Client: A leucine near the end of a target helix, just ahead of a loop rich in aromatic residues, lies within the site I want to cover. The target is a DUF4878 domain-containing protein from a candidate division WOR-3 bacterium, possibly just one domain of it.

The target sequence is MRRLILSLLLISIVGCPREKKKEPEKISAYGLTLTKNSPPKEVAGLLIKGLDNEDESLLVRLVAIKYEMREVEEILKSFSKRLTPERVASLTASGWLLTYSFFLPGKTRIEEERIEGDSAYVYARGEKRDGRMKTLEVKMVREDGWWKVTAGLKEED

My starting minibinder, 90 residues long, is MTREEAAEALLAEANRRIDAGDFSPRNRRRLHRAVRVSRMLGPNAMDLLLGILDGFANNPDFFTERERGLLRRIIRKMKGLYEAAEAALA

This is the structural model for those sequences.
């Protein structure tokens, strides 16, 4: 499924005019509030709520956009001039909703986090429509003091 | 008709067929999102959309077997329309 997200990014053609926006000090939704000091588990908790509620605009705000822009530019040099940070974040969030919104809403638990320097892993365990339990591995990086979610979510059995 | 206009017409037709299908509300939203994402590719939108729909037609995590059957029928029809549009633009 990372290939689907990368494929979406690869063939994007024309972006809207870029607008610079200041990063807000807080991200609040669904009864949760994130700040720069929020731990990876809280960010993953809000990610799950965004997936459950199909809230693309919230998910866009959780994307590790600096990390993803470096990945895209390295892989897609011939196309990188057309991919604004805003478009990359939107495609990433949409890809998550197309690929990883398979848990029954409200049934997913955030499990233990592992922090490895400026990277972190959080495991979310939930129930799919057919009753099978699955774990979603959420890889995060620290950007400007915030824990942000990288595009490469991974489904584990 | 330009390639962009042809692509948009095909995306609109895909949305109509999705709306006519007996998909769950959540799955209908998922399919409309696939169309919205594909639209971002302009004239290449149908290549992406058909790839996404094919993936869904083989994914029991999201769609019941009946819904996957509906998807396969939509995919076949949209492929035919896409080929006809490509021939008309040649």
């Amino acid at each position: 499924m990372r290939r689907l997200i990368l494929s979406l990014l690869l063939i994007s053609i024309v972006g809207c005019p870029r607008e610079k926006k200041k990063e807000p000090e807080k991200i609040s939704a669904y009864g949760l509030t994130l700040t720069k000091n929020s731990p990876p588990k809280e960010v993953a908790g809000l990610l799950i709520k965004g997936l459950d509620n199909e809230d693309e605009s919230l998910l866009v705000r959780l994307v590790a956009i600096k990390y993803e822009m470096r990945e895209v530019e390295e892989i897609l040099k011939s196309f990188s001039k057309r991919l604004t940070p805003e478009r990359v974040a939107s495609l990433t969030a949409s890809g998550w909703l197309l690929t990883y919104s398979f848990f029954l809403p409200g049934k997913t638990r955030i499990e233990e986090e592992r922090i490895e320097g400026d990277s972190a892993y959080v495991y979310a365990r939930g129930e799919k429509r057919d009753g099978r339990m699955k774990t979603l591995e959420v890889k995060m990086v620290r950007e400007d003091g915030w824990w942000k979610v990288t595009a490469g979510l991974k489904e584990e059995d | 008709m330009t390639r962009e206009e042809a692509a948009e017409a095909l995306l609109a037709e895909a949305n109509r067929r999705i709306d006519a299908g007996d998909f769950s509300p959540r799955n209908r939203r998922r399919l409309h999102r696939a169309v919205r994402v594909s639209r971002m590719l302009g004239p290449n939108a149908m290549d992406l959309l058909l790839g996404i729909l094919d993936g869904f037609a083989n994914n029991p995590d999201f769609f019941t077997e009946r819904e996957r059957g509906l998807l396969r029928r939509i995919i076949r029809k949209m492929k035919g329309l896409y080929e006809a549009a490509e021939a008309a633009l040649a």

Consultant: That leucine is target L98. Every structure and outcome here is computed, and none has experimental support. Each mutant is compared with the template, meaning the best design so far.

Client: What does R29I+R30K do, in the binder's second helix?

Consultant: It is predicted to be neutral. I29 gives up the salt bridge to target E54, but K30 and binder R33 each form one. K30 also keeps a hydrogen bond to target S101 and trades that residue's backbone for the backbone of L97. The gains plausibly offset the losses, and the template stays.

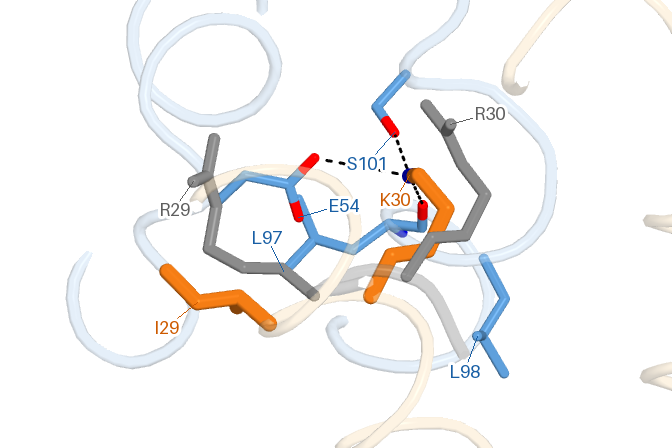
R29I+R30K near target E54, L97, L98 and S101, with old side chains gray, new ones orange and target residues blue. Each close-up shows one of several predicted models, with close polar atoms joined by dashes; a bond that most other predictions lack is treated as absent in the text.

Client: And R29K+R30A?

Consultant: That pair is predicted to be strongly deleterious, and no reliable pose emerges. Alanine cannot supply the side-chain hydrogen bonds that R30 makes to target S101. That may be the cause, although position 29 changes too.

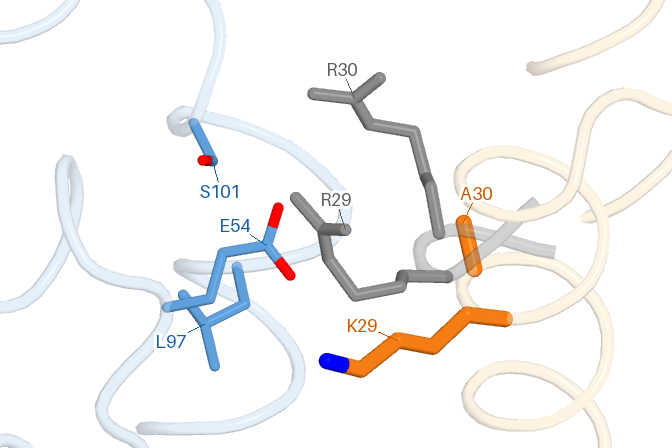
R29K+R30A with target E54, L97 and S101.

Client: What about R33K, a turn further along?

Consultant: The prediction is strongly deleterious, with no trustworthy placement of the binder. R33 forms a salt bridge with target E56 while lying against L97 and L98. Lysine keeps the charge, so arginine's reach and broad, flat tip probably matter.

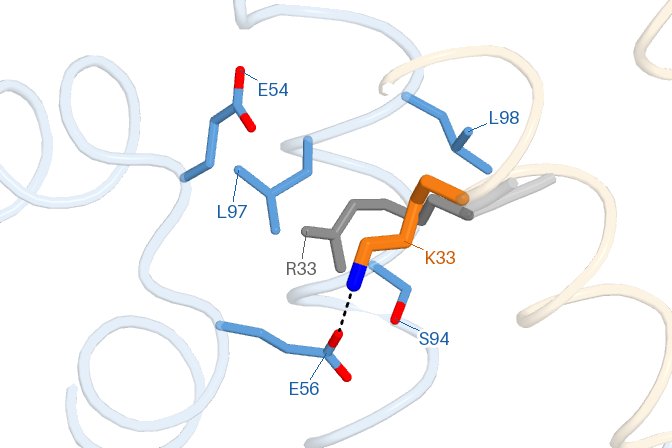
R33K among target E54, E56, S94, L97 and L98.

Client: How does L41D fare, at the end of that helix?

Consultant: It is predicted to be beneficial and becomes the template. Aspartate touches target I11 just as leucine does, while binder L48 loses target L8 and binder F62 loses target L98. These contacts do not explain the gain.

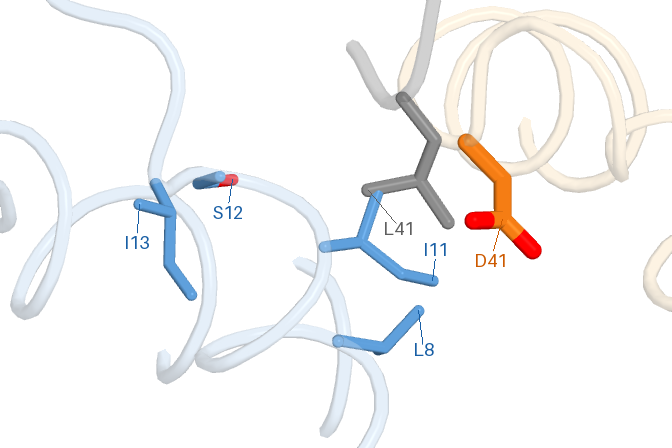
L41D beside target L8, I11, S12 and I13.

Client: What happens with F63Y, in the loop after the third helix?

Consultant: The predicted effect is neutral. F63 only grazes target R129, whereas Y63 hydrogen-bonds to it through the binder's backbone. That bond does not involve the added hydroxyl and brings no evident advantage, so F63 stays.

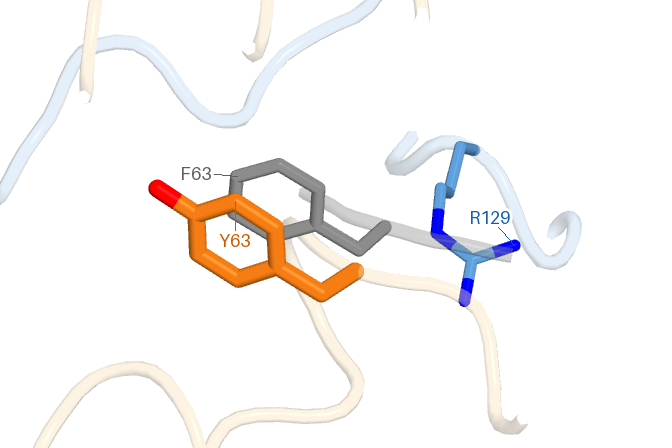
F63Y next to target R129.

Client: And D61G+F63L in the same loop?

Consultant: Together they are predicted to be strongly deleterious. Glycine removes D61's packing and salt bridge with target K128, while L63, like F63, hardly meets R129. Binder P60 also loses its backbone hydrogen bond to target R129. A lost charge pair and a floppier loop are plausible causes, but neither substitution is isolated.

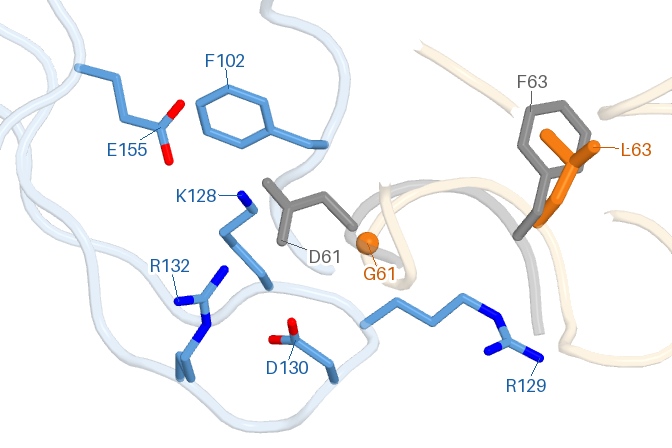
D61G+F63L with target F102, K128, R129, D130, R132 and E155.

Client: What does R26Q do, early in the second helix?

Consultant: It is predicted to be deleterious. R26 makes a salt bridge with target E54, hydrogen-bonds to the S101 backbone and rests against P105. The shorter, uncharged glutamine exchanges all that for a hydrogen bond to target R129, apparently a poor trade.

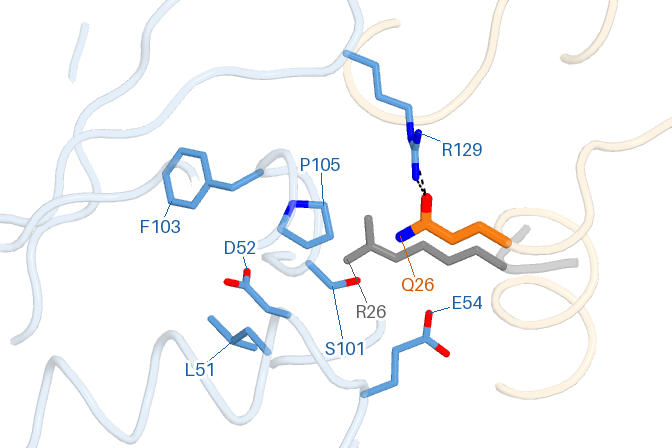
R26Q amid target L51, D52, E54, S101, F103, P105 and R129.

Client: How about P60Q+F63D?

Consultant: This mutant is predicted to be strongly deleterious, leaving no dependable pose. In the template, P60's backbone hydrogen-bonds to target R129. Removing the rigid proline and replacing a ring with a charge could each disturb the binder's loop, and their effects cannot be separated.

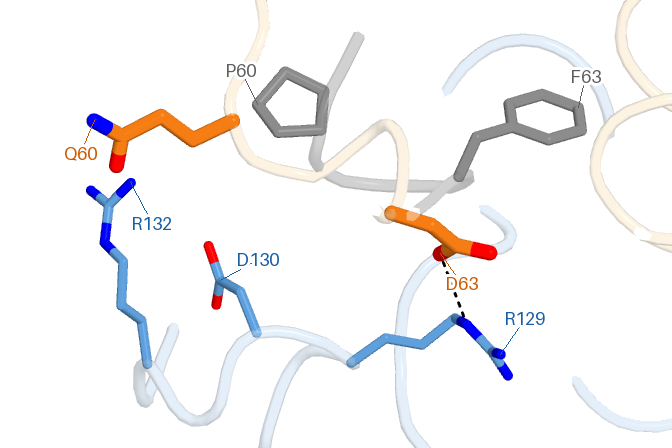
P60Q+F63D near target R129, D130 and R132.

Client: And F56Y, in the third helix?

Consultant: F56Y is predicted to be strongly beneficial, and it joins L41D in the template. The phenylalanine only brushes target L98, but tyrosine hydrogen-bonds to its backbone. The added hydroxyl probably gives the ring a fixed attachment on an otherwise greasy patch.

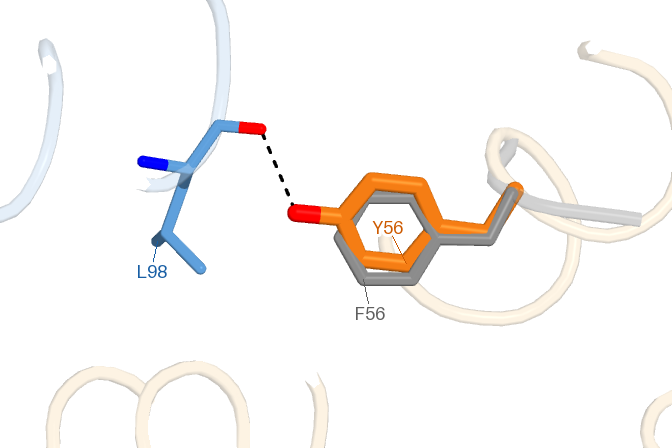
F56Y beside target L98.

Client: What comes of F62L, in the loop?

Consultant: The predicted outcome is deleterious. F62 lies against target T99 and F102, and leucine retains only F102. Binder R29 and R30 gain contacts with target E54 and L97 respectively, but these do not seem to make up for the missing ring.

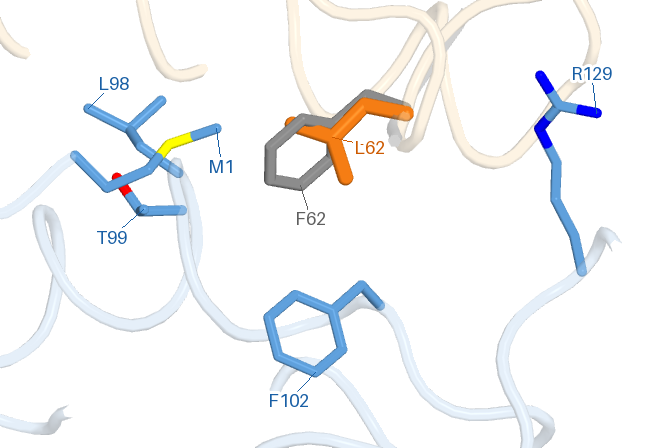
F62L with target M1, L98, T99, F102 and R129, the old binder overlaid on the new pose.

Client: What about R17E+R68M, in the first and fourth helices?

Consultant: The pair is predicted to be beneficial, so both enter the template. R68 sits near the like-charged target R129, while methionine makes no lasting target contact. Nor does either residue at position 17. Relief of repulsion is a reasonable inference, though neither substitution can be credited alone.

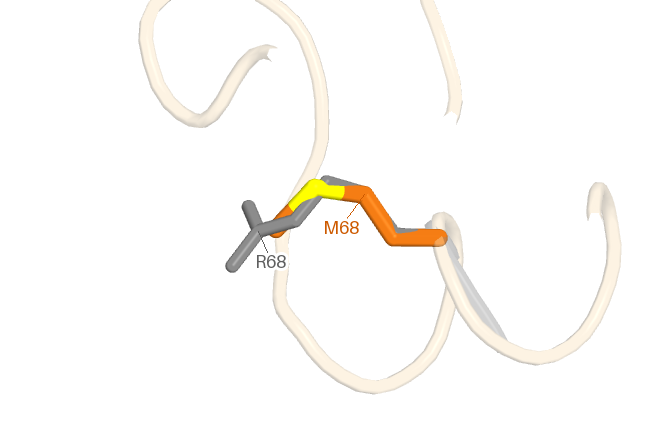
R68M, with the old binder overlaid on the new pose and no target residue close enough to draw.

Client: And R26V+D41N?

Consultant: That combination is predicted to be deleterious. Valine barely reaches target E54 and loses R26's salt bridge, its hydrogen bonds to the S101 and F103 backbones, and its contact with P105. N41 leaves target I11, and binder Y56 stops packing against target L98. Given R26Q, I suspect position 26, but position 41 may contribute.

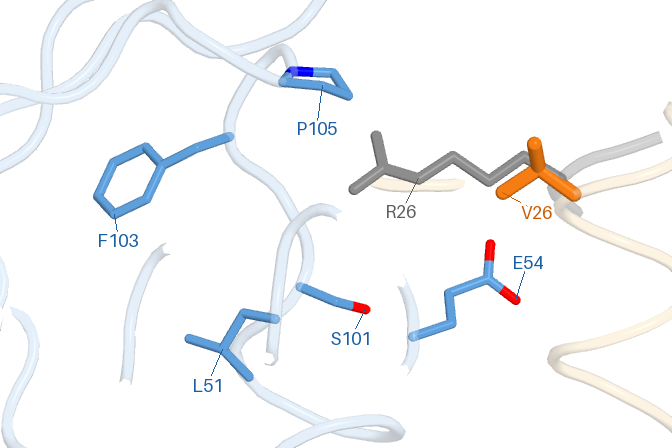
R26V with target L51, E54, S101, F103 and P105.

Client: How does Y56R compare?

Consultant: It is predicted to be deleterious. Arginine keeps the hydrogen bond to the target L98 backbone and adds one to T99, but loses tyrosine's packing against L98. Binder R30 and F62 also lose contacts with target S101, although R26 gains one. Hydrogen bonding alone seems insufficient at position 56.

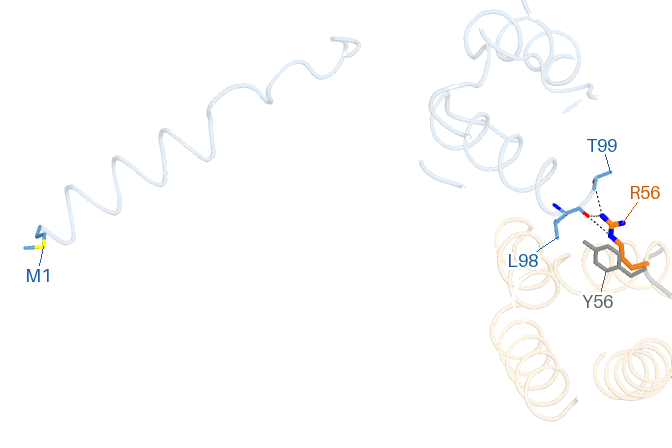
Y56R near target M1, L98 and T99.

Client: What does M40Q+D41L do?

Consultant: The prediction is neutral, and the template is unchanged. M40 rests on target L91, whereas glutamine only skims R87 and L91. The restored leucine lacks D41's steady contact with target I11. This edge appears tolerant, and the result cautions against treating the aspartate as essential.

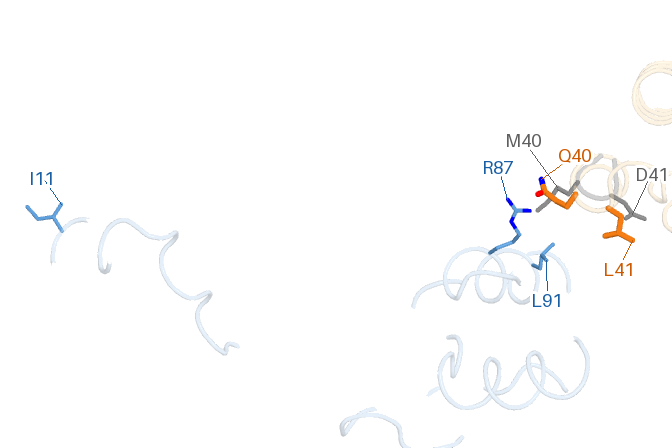
M40Q+D41L beside target I11, R87 and L91.

Client: And A6S, in the first helix?

Consultant: A6S is predicted to be neutral and is not kept. Neither side chain has a persistent target contact. Binder Y56 loses its packing against target L98 here too, so that contact can lapse without an evident cost.

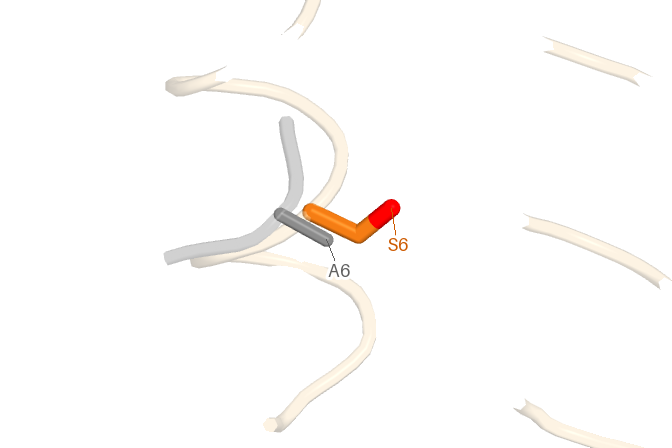
A6S, with no target residue near enough to draw.

Client: What does R26Q do on the present template?

Consultant: It is again predicted to be deleterious. This time glutamine hydrogen-bonds to target E54, but the salt bridge and the contacts with S101, F103 and P105 disappear. A new salt bridge from binder R36 to target E56 apparently cannot compensate.

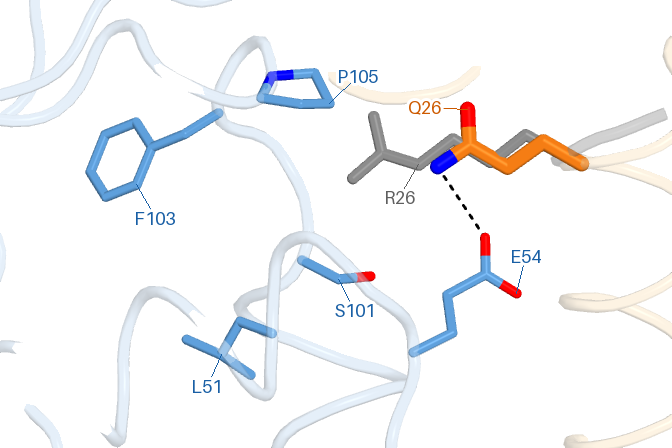
R26Q with target L51, E54, S101, F103 and P105.

Client: What about Y56I?

Consultant: Its predicted effect is strongly deleterious. Isoleucine scarcely touches target L98 and has no side-chain donor for its backbone. Binder V37 also loses L98, and the contacts around target S101 shift as they do with Y56R. The larger penalty is consistent with losing both the ring and the hydrogen bond.

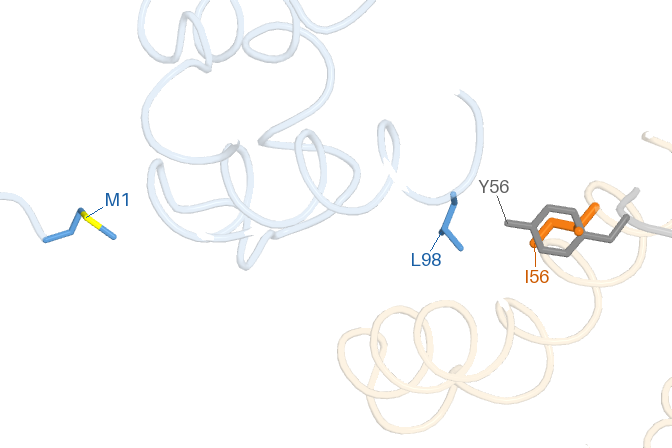
Y56I near target M1 and L98.

Client: And L48A+L89S, in the third and fourth helices?

Consultant: They are predicted to be neutral and are not adopted. Alanine gives up L48's packing against target L8 and I11, while position 89 has no steady target contact either way. That hydrophobic contact appears dispensable.

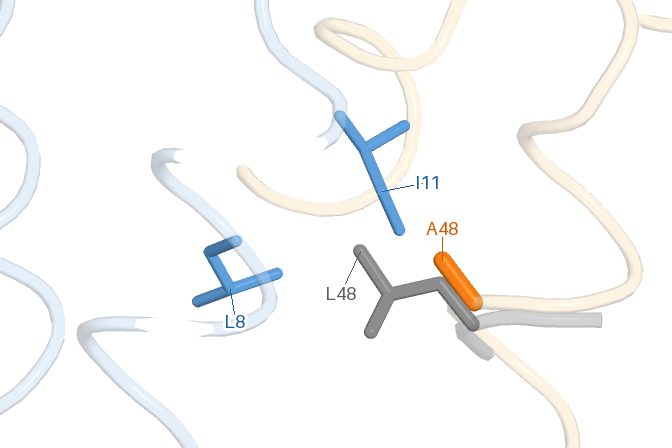
L48A beside target L8 and I11.

Client: Which design is best overall?

Consultant: It is R17E+L41D+F56Y+R68M, with a confidently modelled interface that is predicted to be far better than the starting one.

Its sequence is MTREEAAEALLAEANREIDAGDFSPRNRRRLHRAVRVSRMDGPNAMDLLLGILDGYANNPDFFTEREMGLLRRIIRKMKGLYEAAEAALA

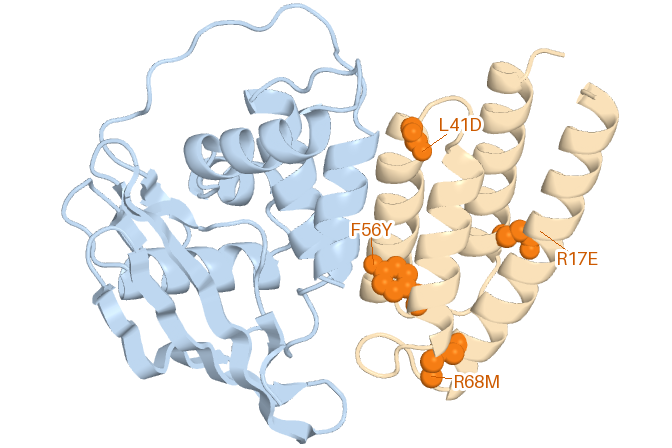
The final complex, with the target pale blue, the binder pale orange and side chains that differ from the start as orange spheres.

Client: So what does this target want from a binder?

Consultant: The predictions favor arginines along the second helix, where they meet acidic side chains and accessible backbone. Binder R26 links target E54 to the S101–P105 loop, and R33 pairs with target E56 while covering L97 and L98. Position 30 seems to need a long hydrogen-bond donor for target S101, with lysine tolerated alongside I29.

At binder position 56 they favor tyrosine, which combines a ring with a hydrogen bond to the target L98 backbone. Position 62 prefers phenylalanine to leucine against target T99 and F102. Binder P60 and D61 are worth keeping opposite target K128, R129 and R132, though the evidence comes from paired substitutions. Positions 40, 41 and 48, facing target L91, I11 and L8, look more forgiving.

The predictions argue against shortening R26 or R33, putting arginine or isoleucine at position 56, and remodelling the binder's loop. More tentatively, they favor keeping positive charge at position 68 away from target R129.